A tyrosine sits in a surface loop of NrdH-redoxin from Euryarchaeota, offering a partner both an aromatic face and a hydroxyl group. That loop and the neighbouring helices form the site addressed here by a nanobody (VHH). Every structure and every effect on binding below is a model's prediction, and nothing has been tested at the bench.

Target sequence: MVIKIFTLPNCPHCKILKDKIRSVGIPFKELDMEDPDCMTDLIMDGVYVKEGPVLFIDGRYYTHDQIFDKQNNLSQEISRIFDSWTKNL

Starting nanobody: QVQLQESGGGLVQPGGSLRLSCAASGSISSLNVMGWYRQTPGNQRELVATIISNGITAYADSLKGRFTISRENAENTVYLQMNSLKPEDTAIYYCKYAEISNRGNGPQYWGQGTQVTVSS

Predicted complex (target, then binder):
Amino acid sequence: MVIKIFTLPNCPHCKILKDKIRSVGIPFKELDMEDPDCMTDLIMDGVYVKEGPVLFIDGRYYTHDQIFDKQNNLSQEISRIFDSWTKNL
Amino acid sequence: QVQLQESGGGLVQPGGSLRLSCAASGSISSLNVMGWYRQTPGNQRELVATIISNGITAYADSLKGRFTISRENAENTVYLQMNSLKPEDTAIYYCKYAEISNRGNGPQYWGQGTQVTVSS
């Protein structure tokens, strides 16, 4: 399982997401969206956003609006994924 | 609402060159990405090259060095210069436009395609 989080400086939702994944105990790579090589990779993979976080799980990307709901909680889809990780421990 | 018009395709001999053009019209955002994809029968569209409105380019690894993407922002037009063409470059070439949004992908737009045929 490969997990990447694309982040920006001064990004409260990036911190929230990182903290939640750390609390589950799953390792991830952090990538800087201000790095042109990272932005180019996102564009080439069909991810067209300038704000983070962007979450990558085993070949699938999730943008900020797919990760968080309008109340700034984890979306139902992401919550189910995280729950599946804790069930497999 | 963005419309894309491709042109510049045709028949060319191996080793030849072609220059594709794609003009975008309608509600063009200041921060966008345009690109070229190609498709052969029975296969999915594959990325050829992209260019962001700020000028940053990217290319599929297999095509680097032979193809050059460029854009003219005042005309919202992108170009694909294709040099040293090979028979395996034969495909329909599609222009794509996408807005770079804040937090989620917006709608994406495709052109109708232009045929490139490389044959002796």

Residues are numbered sequentially along each chain, without an antibody numbering scheme. The tyrosine is the target's Y48. In the starting model, the nanobody's CDR3 surrounds it and follows the target loop through V49, K50 and E51 toward H64 and D65. CDR1, CDR2 and a framework leucine cover a helical patch made of the target's T40, I43 and M44. Each round mutates the parent, meaning the best design so far, and is compared with it.

## Round 1: I100F

The CDR3 mutation I100F ranks about level with the parent. The phenylalanine lies against the same target residues as the isoleucine: I43, Y48, V49 and K50. Nanobody G106 gains a backbone hydrogen bond with Y48, but K96 and N105 lose their nonpolar contact with that tyrosine, and N102 loses its backbone bond to the target's K50. The site appears to have room for a ring, with gains and losses perhaps cancelling. The parent is kept.

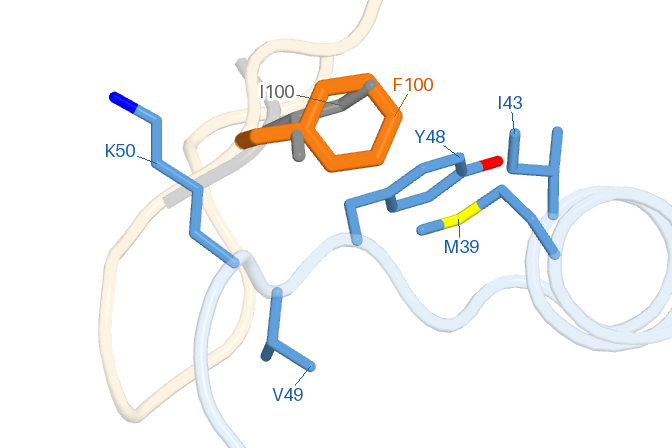
I100F beside target M39, I43, Y48, V49 and K50, with the old side chain in gray, the new one in orange and the target's residues in blue. Each close-up shows one of several predicted models, with close polar atoms joined by dashes; the text follows the consensus of the predictions, so the two can differ.

## Round 2: K96D

K96D, in CDR3, is predicted to destabilize the complex severely. The parent's lysine hydrogen-bonds to the target's Y48 and rests against it, whereas the variant cannot be placed on the target with confidence. Aspartate is much shorter and oppositely charged, so it probably reproduces neither interaction. The lysine stays.

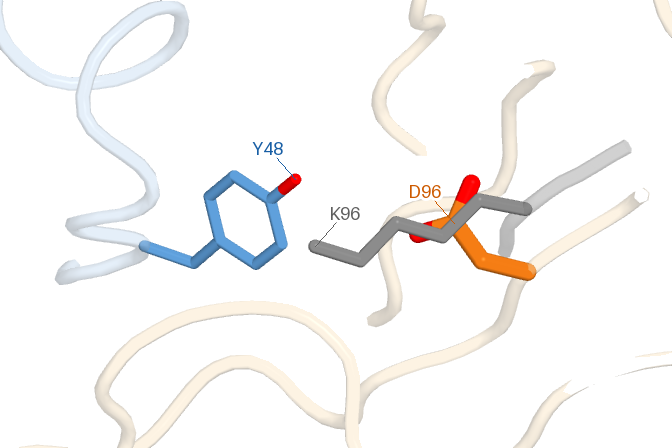
K96D and the target's Y48.

## Round 3: G104P

With G104P, the design ranks far worse. This CDR3 glycine only grazes the target's V49, T63 and D65, yet the proline variant has no reliable binding mode. Proline restricts the backbone and removes an amide hydrogen, which may distort the loop between R103 and N105, both of which hydrogen-bond to the target. The mutation is dropped.

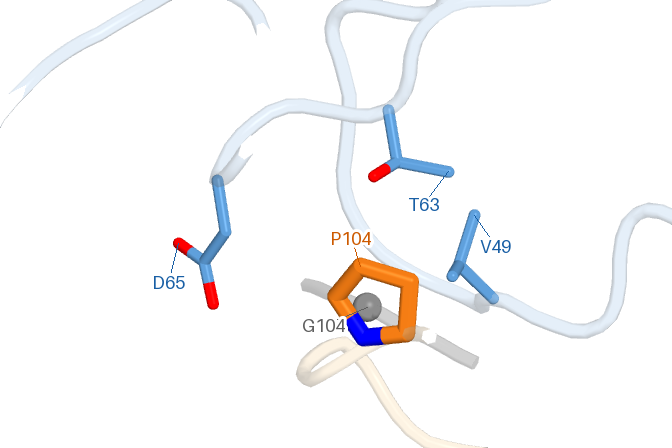
G104P laid onto the parent's pose, near target V49, T63 and D65.

## Round 4: I100L

I100L ranks worse than the parent. Leucine keeps the target's Y48, V49 and K50 but no longer reaches I43, and nanobody V33 loses touch with Y48. As in round 1, G106 gains a backbone bond and N102 loses one, so that exchange is unlikely to explain the difference. Leucine branches farther from the backbone than isoleucine and may fit this nonpolar surface less well than either isoleucine or a flat ring. It is not retained.

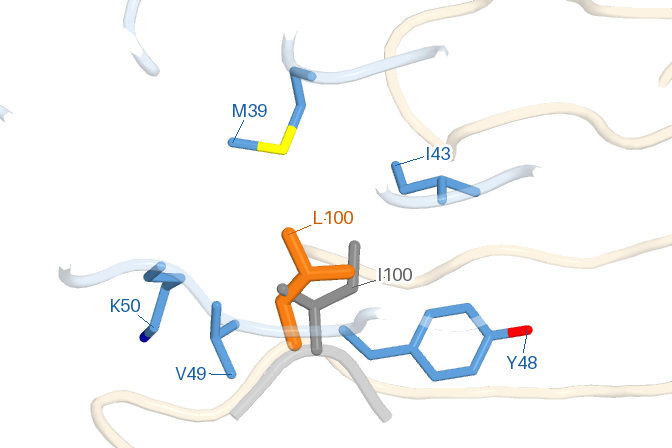
I100L among target M39, I43, Y48, V49 and K50.

## Round 5: R103N/N105L

The CDR3 pair R103N/N105L is predicted to destabilize the complex greatly. In the parent, R103 forms a salt bridge with the target's E51, lies against E51 and H64, and makes hydrogen bonds involving the backbone with T63 and D65. N105 hydrogen-bonds to the backbone of the target's G46 and Y48. The variant gives up both a positive charge and the amide at 105, and its placement becomes uncertain. This round cannot apportion the damage, and both mutations are discarded.

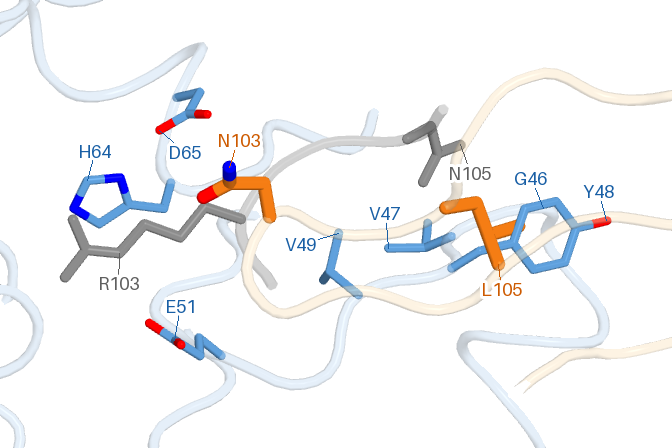
R103N/N105L laid onto the parent's pose, with target residues including G46, Y48, E51, H64 and D65.

## Round 6: A98Y/S101A

A98Y/S101A, also in CDR3, ranks far below the parent. The small A98 sits against the target's Y48, while S101 pairs its backbone with those of Y48 and K50. No dependable pose emerges for the variant. Alanine could in principle keep those backbone bonds, so crowding by the new tyrosine is a plausible cause, but neither mutation is tested alone. The parent stands.

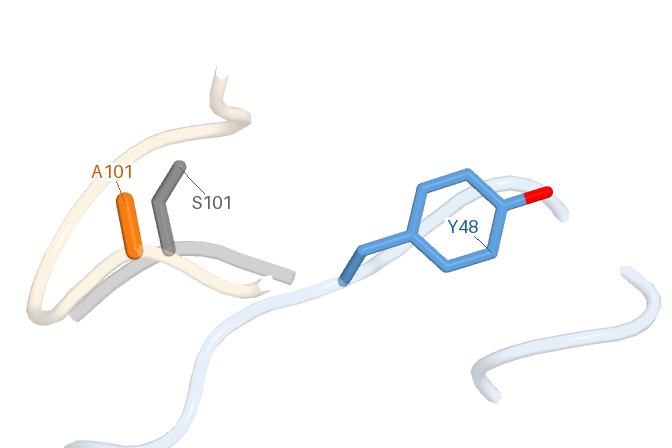
The S101A half of the pair, with target Y48.

## Round 7: Y59F/R103N

Combining Y59F in CDR2 with R103N in CDR3 is predicted to be strongly destabilizing. Y59 only brushes the target's M44, whereas R103 supplies the salt bridge to E51. The model finds no convincing placement for the variant. The lost charge is an obvious suspect, although the missing tyrosine hydroxyl might matter within the nanobody itself. Neither mutation is kept.

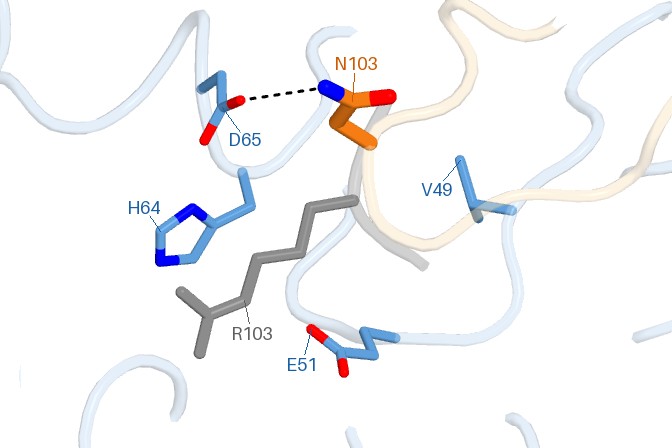
The R103N half of the pair, near target V49, E51, H64 and D65.

## Round 8: V33Y

V33Y, in CDR1, ranks far worse. The valine nestles against both I43 and Y48 of the target, where the helix and the loop come together. With tyrosine in its place, the binding mode is no longer well defined, probably because a large ring cannot fit a space suited to a compact side chain. Valine remains.

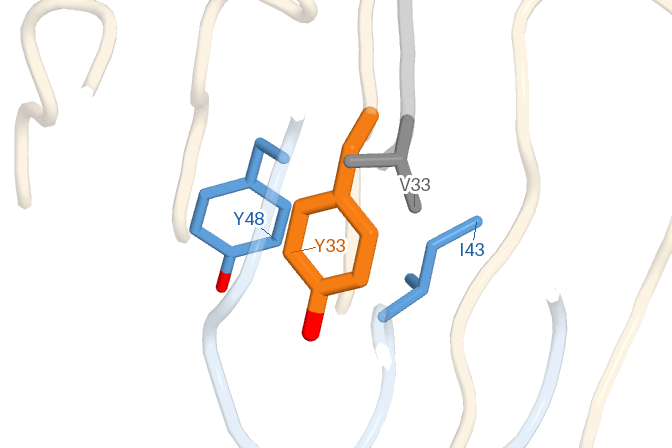
V33Y beside target I43 and Y48.

## Round 9: R103N

On its own, R103N is predicted to destabilize the complex. The asparagine touches and hydrogen-bonds to the target's D65, but the salt bridge to E51 and the contacts with T63 and H64 disappear. Neighbouring N102 gains nonpolar contact with the target's K50 while losing its backbone bonds to K50 and E51, and K96 no longer rests against Y48. A long, positive side chain seems better suited to this acidic corner, so arginine stays.

The penalty is milder than in rounds 5 and 7. This suggests that N105L and Y59F each add harm, at least alongside R103N.

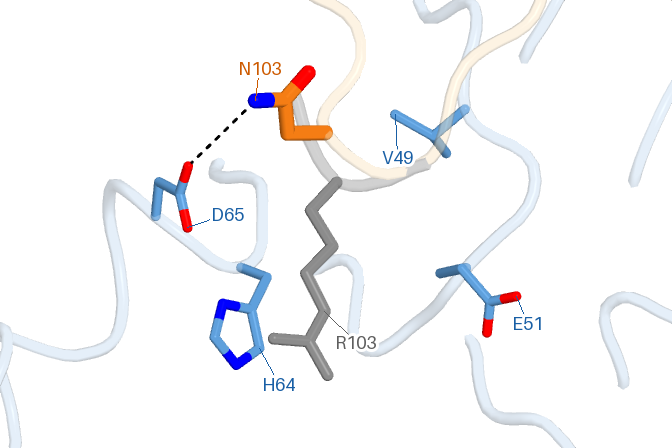
R103N with target V49, E51, H64 and D65.

## Round 10: E99L

The CDR3 mutation E99L ranks much worse than the parent. Glutamate and leucine alike make only glancing contact with the target's Y48, so the contacts do not explain the result. The glutamate may help to shape the loop, and it is retained.

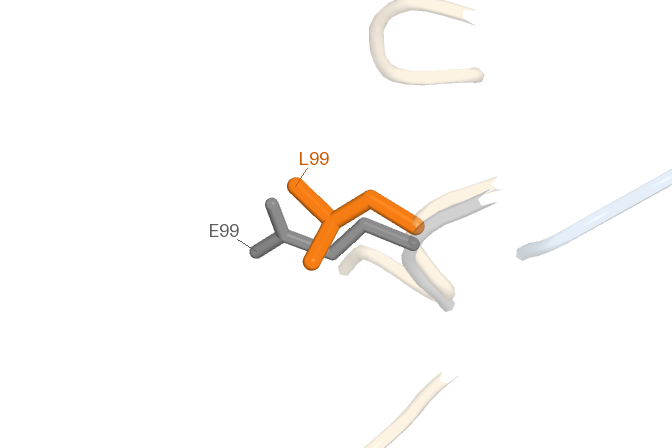
E99L, with no target residue close enough to be drawn.

## Round 11: N102L/N105F

A large destabilization is predicted for N102L/N105F. In the parent, N102 pairs its backbone with the target's K50 and E51, makes a further hydrogen bond to K50 and leans on E51. N105 bonds to the backbone of G46 and Y48. The variant cannot be positioned reliably. Hydrophobic side chains at these CDR3 positions would plausibly cover polar groups without satisfying them, though the individual effects are unknown. Both asparagines stay.

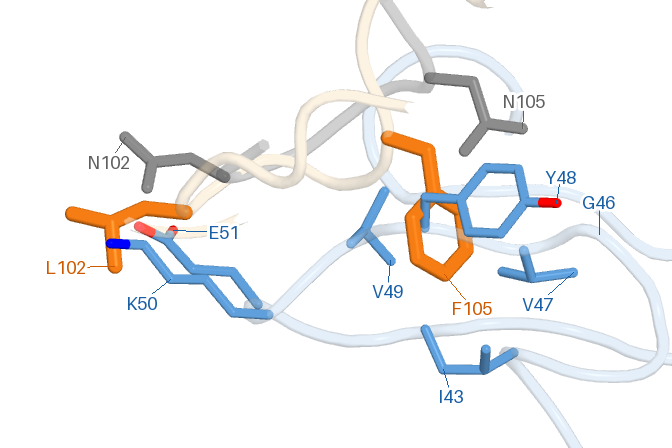
N102L/N105F laid onto the parent's pose, along target I43 and the loop from G46 to E51.

## Round 12: T50K

T50K, in CDR2, leaves the ranking essentially unchanged. The threonine touches the target's I43. The lysine instead lies along M44, hydrogen-bonds to its backbone and forms a salt bridge with D45, with the nanobody in a different pose. These polar contacts therefore belong to an alternative arrangement that offers no predicted advantage, and the parent is unchanged.

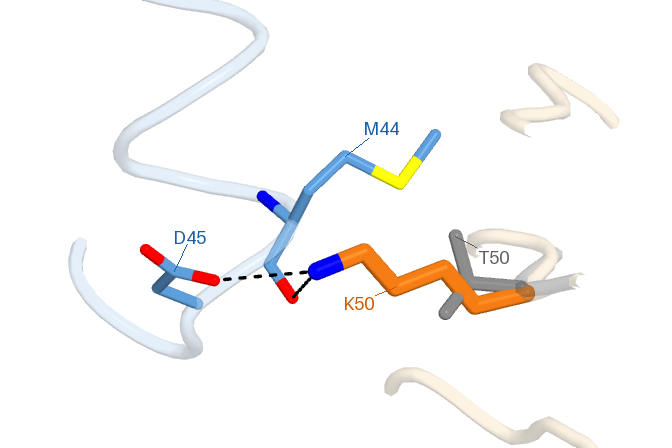
T50K near target M44 and D45, with the parent laid onto the variant's pose.

## Round 13: T50V

T50V is predicted to stabilize the complex. Valine has nearly the shape of threonine, with a methyl group in place of the hydroxyl, and it keeps the contact with the target's I43. A fully nonpolar group probably suits that neighbour better in this pose. The gain comes even though K96 loses its nonpolar contact with Y48 and N102 its backbone bond to the target's K50. The T50V design becomes the parent.

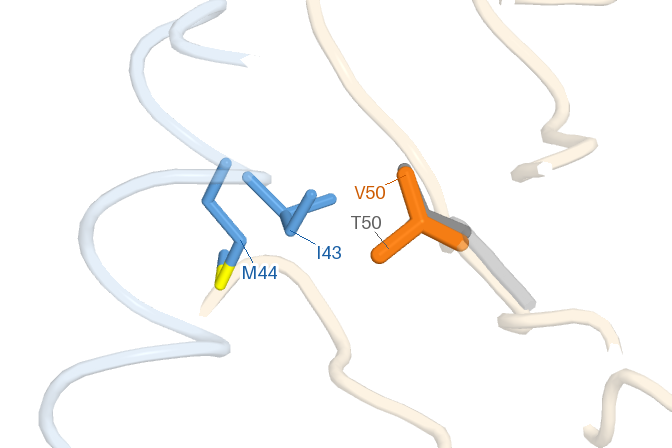
T50V beside target I43 and M44.

## Round 14: G104S

Adding G104S gives a design that ranks better than the new parent. Serine, like glycine, only skims the target's Y48, V49, T63 and D65, so no new contact accounts for the improvement. It may modestly limit the flexibility of CDR3 while keeping the amide hydrogen and backbone freedom that proline takes away. The parent now carries T50V/G104S.

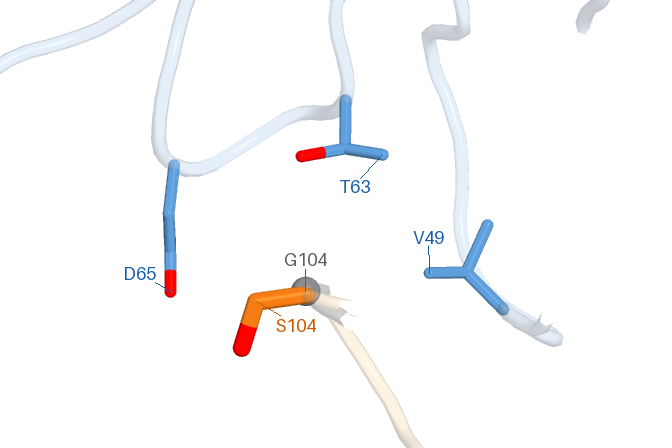
G104S near target V49, T63 and D65.

## Round 15: I56Y/I100F

I56Y/I100F ranks far worse than this parent. In CDR2, I56 lies at the fringe of the target's P36 and T40, whereas the tyrosine presses on I43. Position 100 exchanges contact with Y48 and V49 for contact with I43 and Y48, and N105 stops resting against Y48. The two new rings may compete for the space around I43. Since I100F was neutral in round 1, suspicion falls on I56Y or on the combination. The pair is set aside.

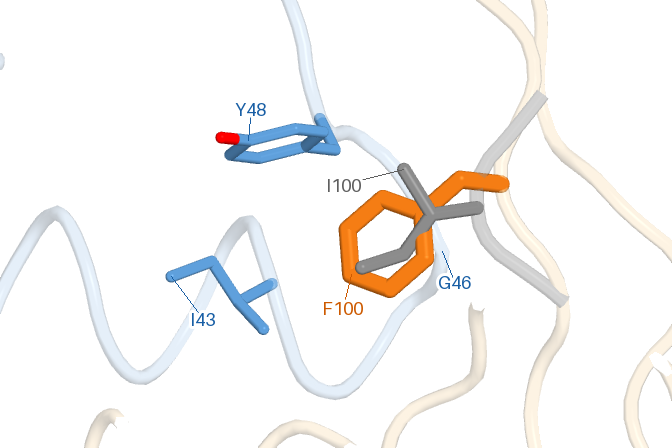
The I100F half of the pair near target I43, G46 and Y48, with the parent laid onto the variant's pose.

## Round 16: L31I/I100F

L31I/I100F is predicted to make the complex more stable. In CDR1, L31 is marginally in contact with the target's K50, and isoleucine there has no persistent contact. F100 spans the target's I43, Y48, V49 and K50, where this parent's isoleucine reaches only Y48 and V49. G106 gains a backbone bond with Y48, while A58 loses contact with T40 and N105 its nonpolar contact with Y48. The broader coverage by the ring may help, but neither mutation is tested alone in this parent, so the credit is shared. Both are carried forward.

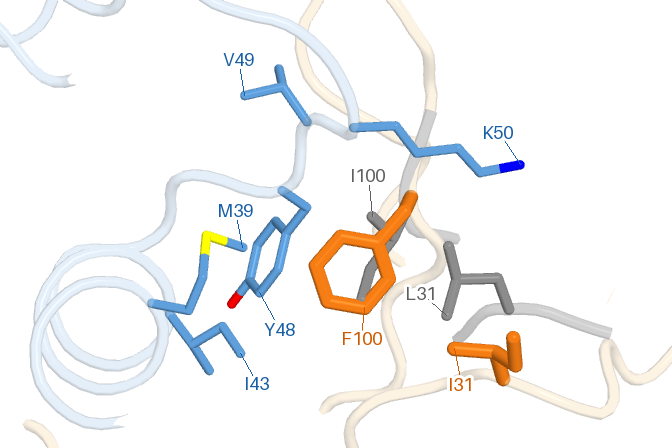
L31I/I100F with target M39, I43, Y48, V49 and K50.

## What the target asks of a binder

The best design overall carries L31I/T50V/I100F/G104S. It ranks far better than the starting nanobody, and its interface is predicted with confidence.

Final nanobody: QVQLQESGGGLVQPGGSLRLSCAASGSISSINVMGWYRQTPGNQRELVAVIISNGITAYADSLKGRFTISRENAENTVYLQMNSLKPEDTAIYYCKYAEFSNRSNGPQYWGQGTQVTVSS

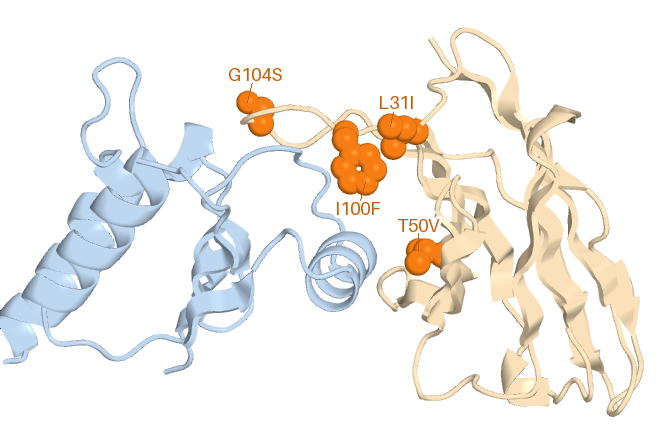
The whole final complex, with the target in pale blue, the nanobody in pale orange and the side chains that differ from the start as orange spheres.

The predictions favor a close enclosure of the target's Y48. The nanobody provides it with a compact V33, a small A98, a hydrogen-bonding K96 and a flanking Q108. Position 100 takes isoleucine or phenylalanine in preference to leucine, and the best design pairs the ring with I31.

On the helix, the models favor nonpolar cover, with V50 and I52 against the target's I43, and L47 and A58 against M44. Along the target's loop they favor polar recognition, with backbone pairing from S101, N102 and G106, and hydrogen bonds from N105 to the target's backbone. Position 103 does best with arginine reaching the target's E51, and position 104 with serine.

The predictions argue against tyrosine at 33, aspartate at 96, leucine at 99, asparagine at 103 and proline at 104. With less certainty, because these were tried only in pairs, they also disfavor tyrosine at 56 or 98, phenylalanine at 59, alanine at 101, and hydrophobic replacements for the asparagines at 102 and 105.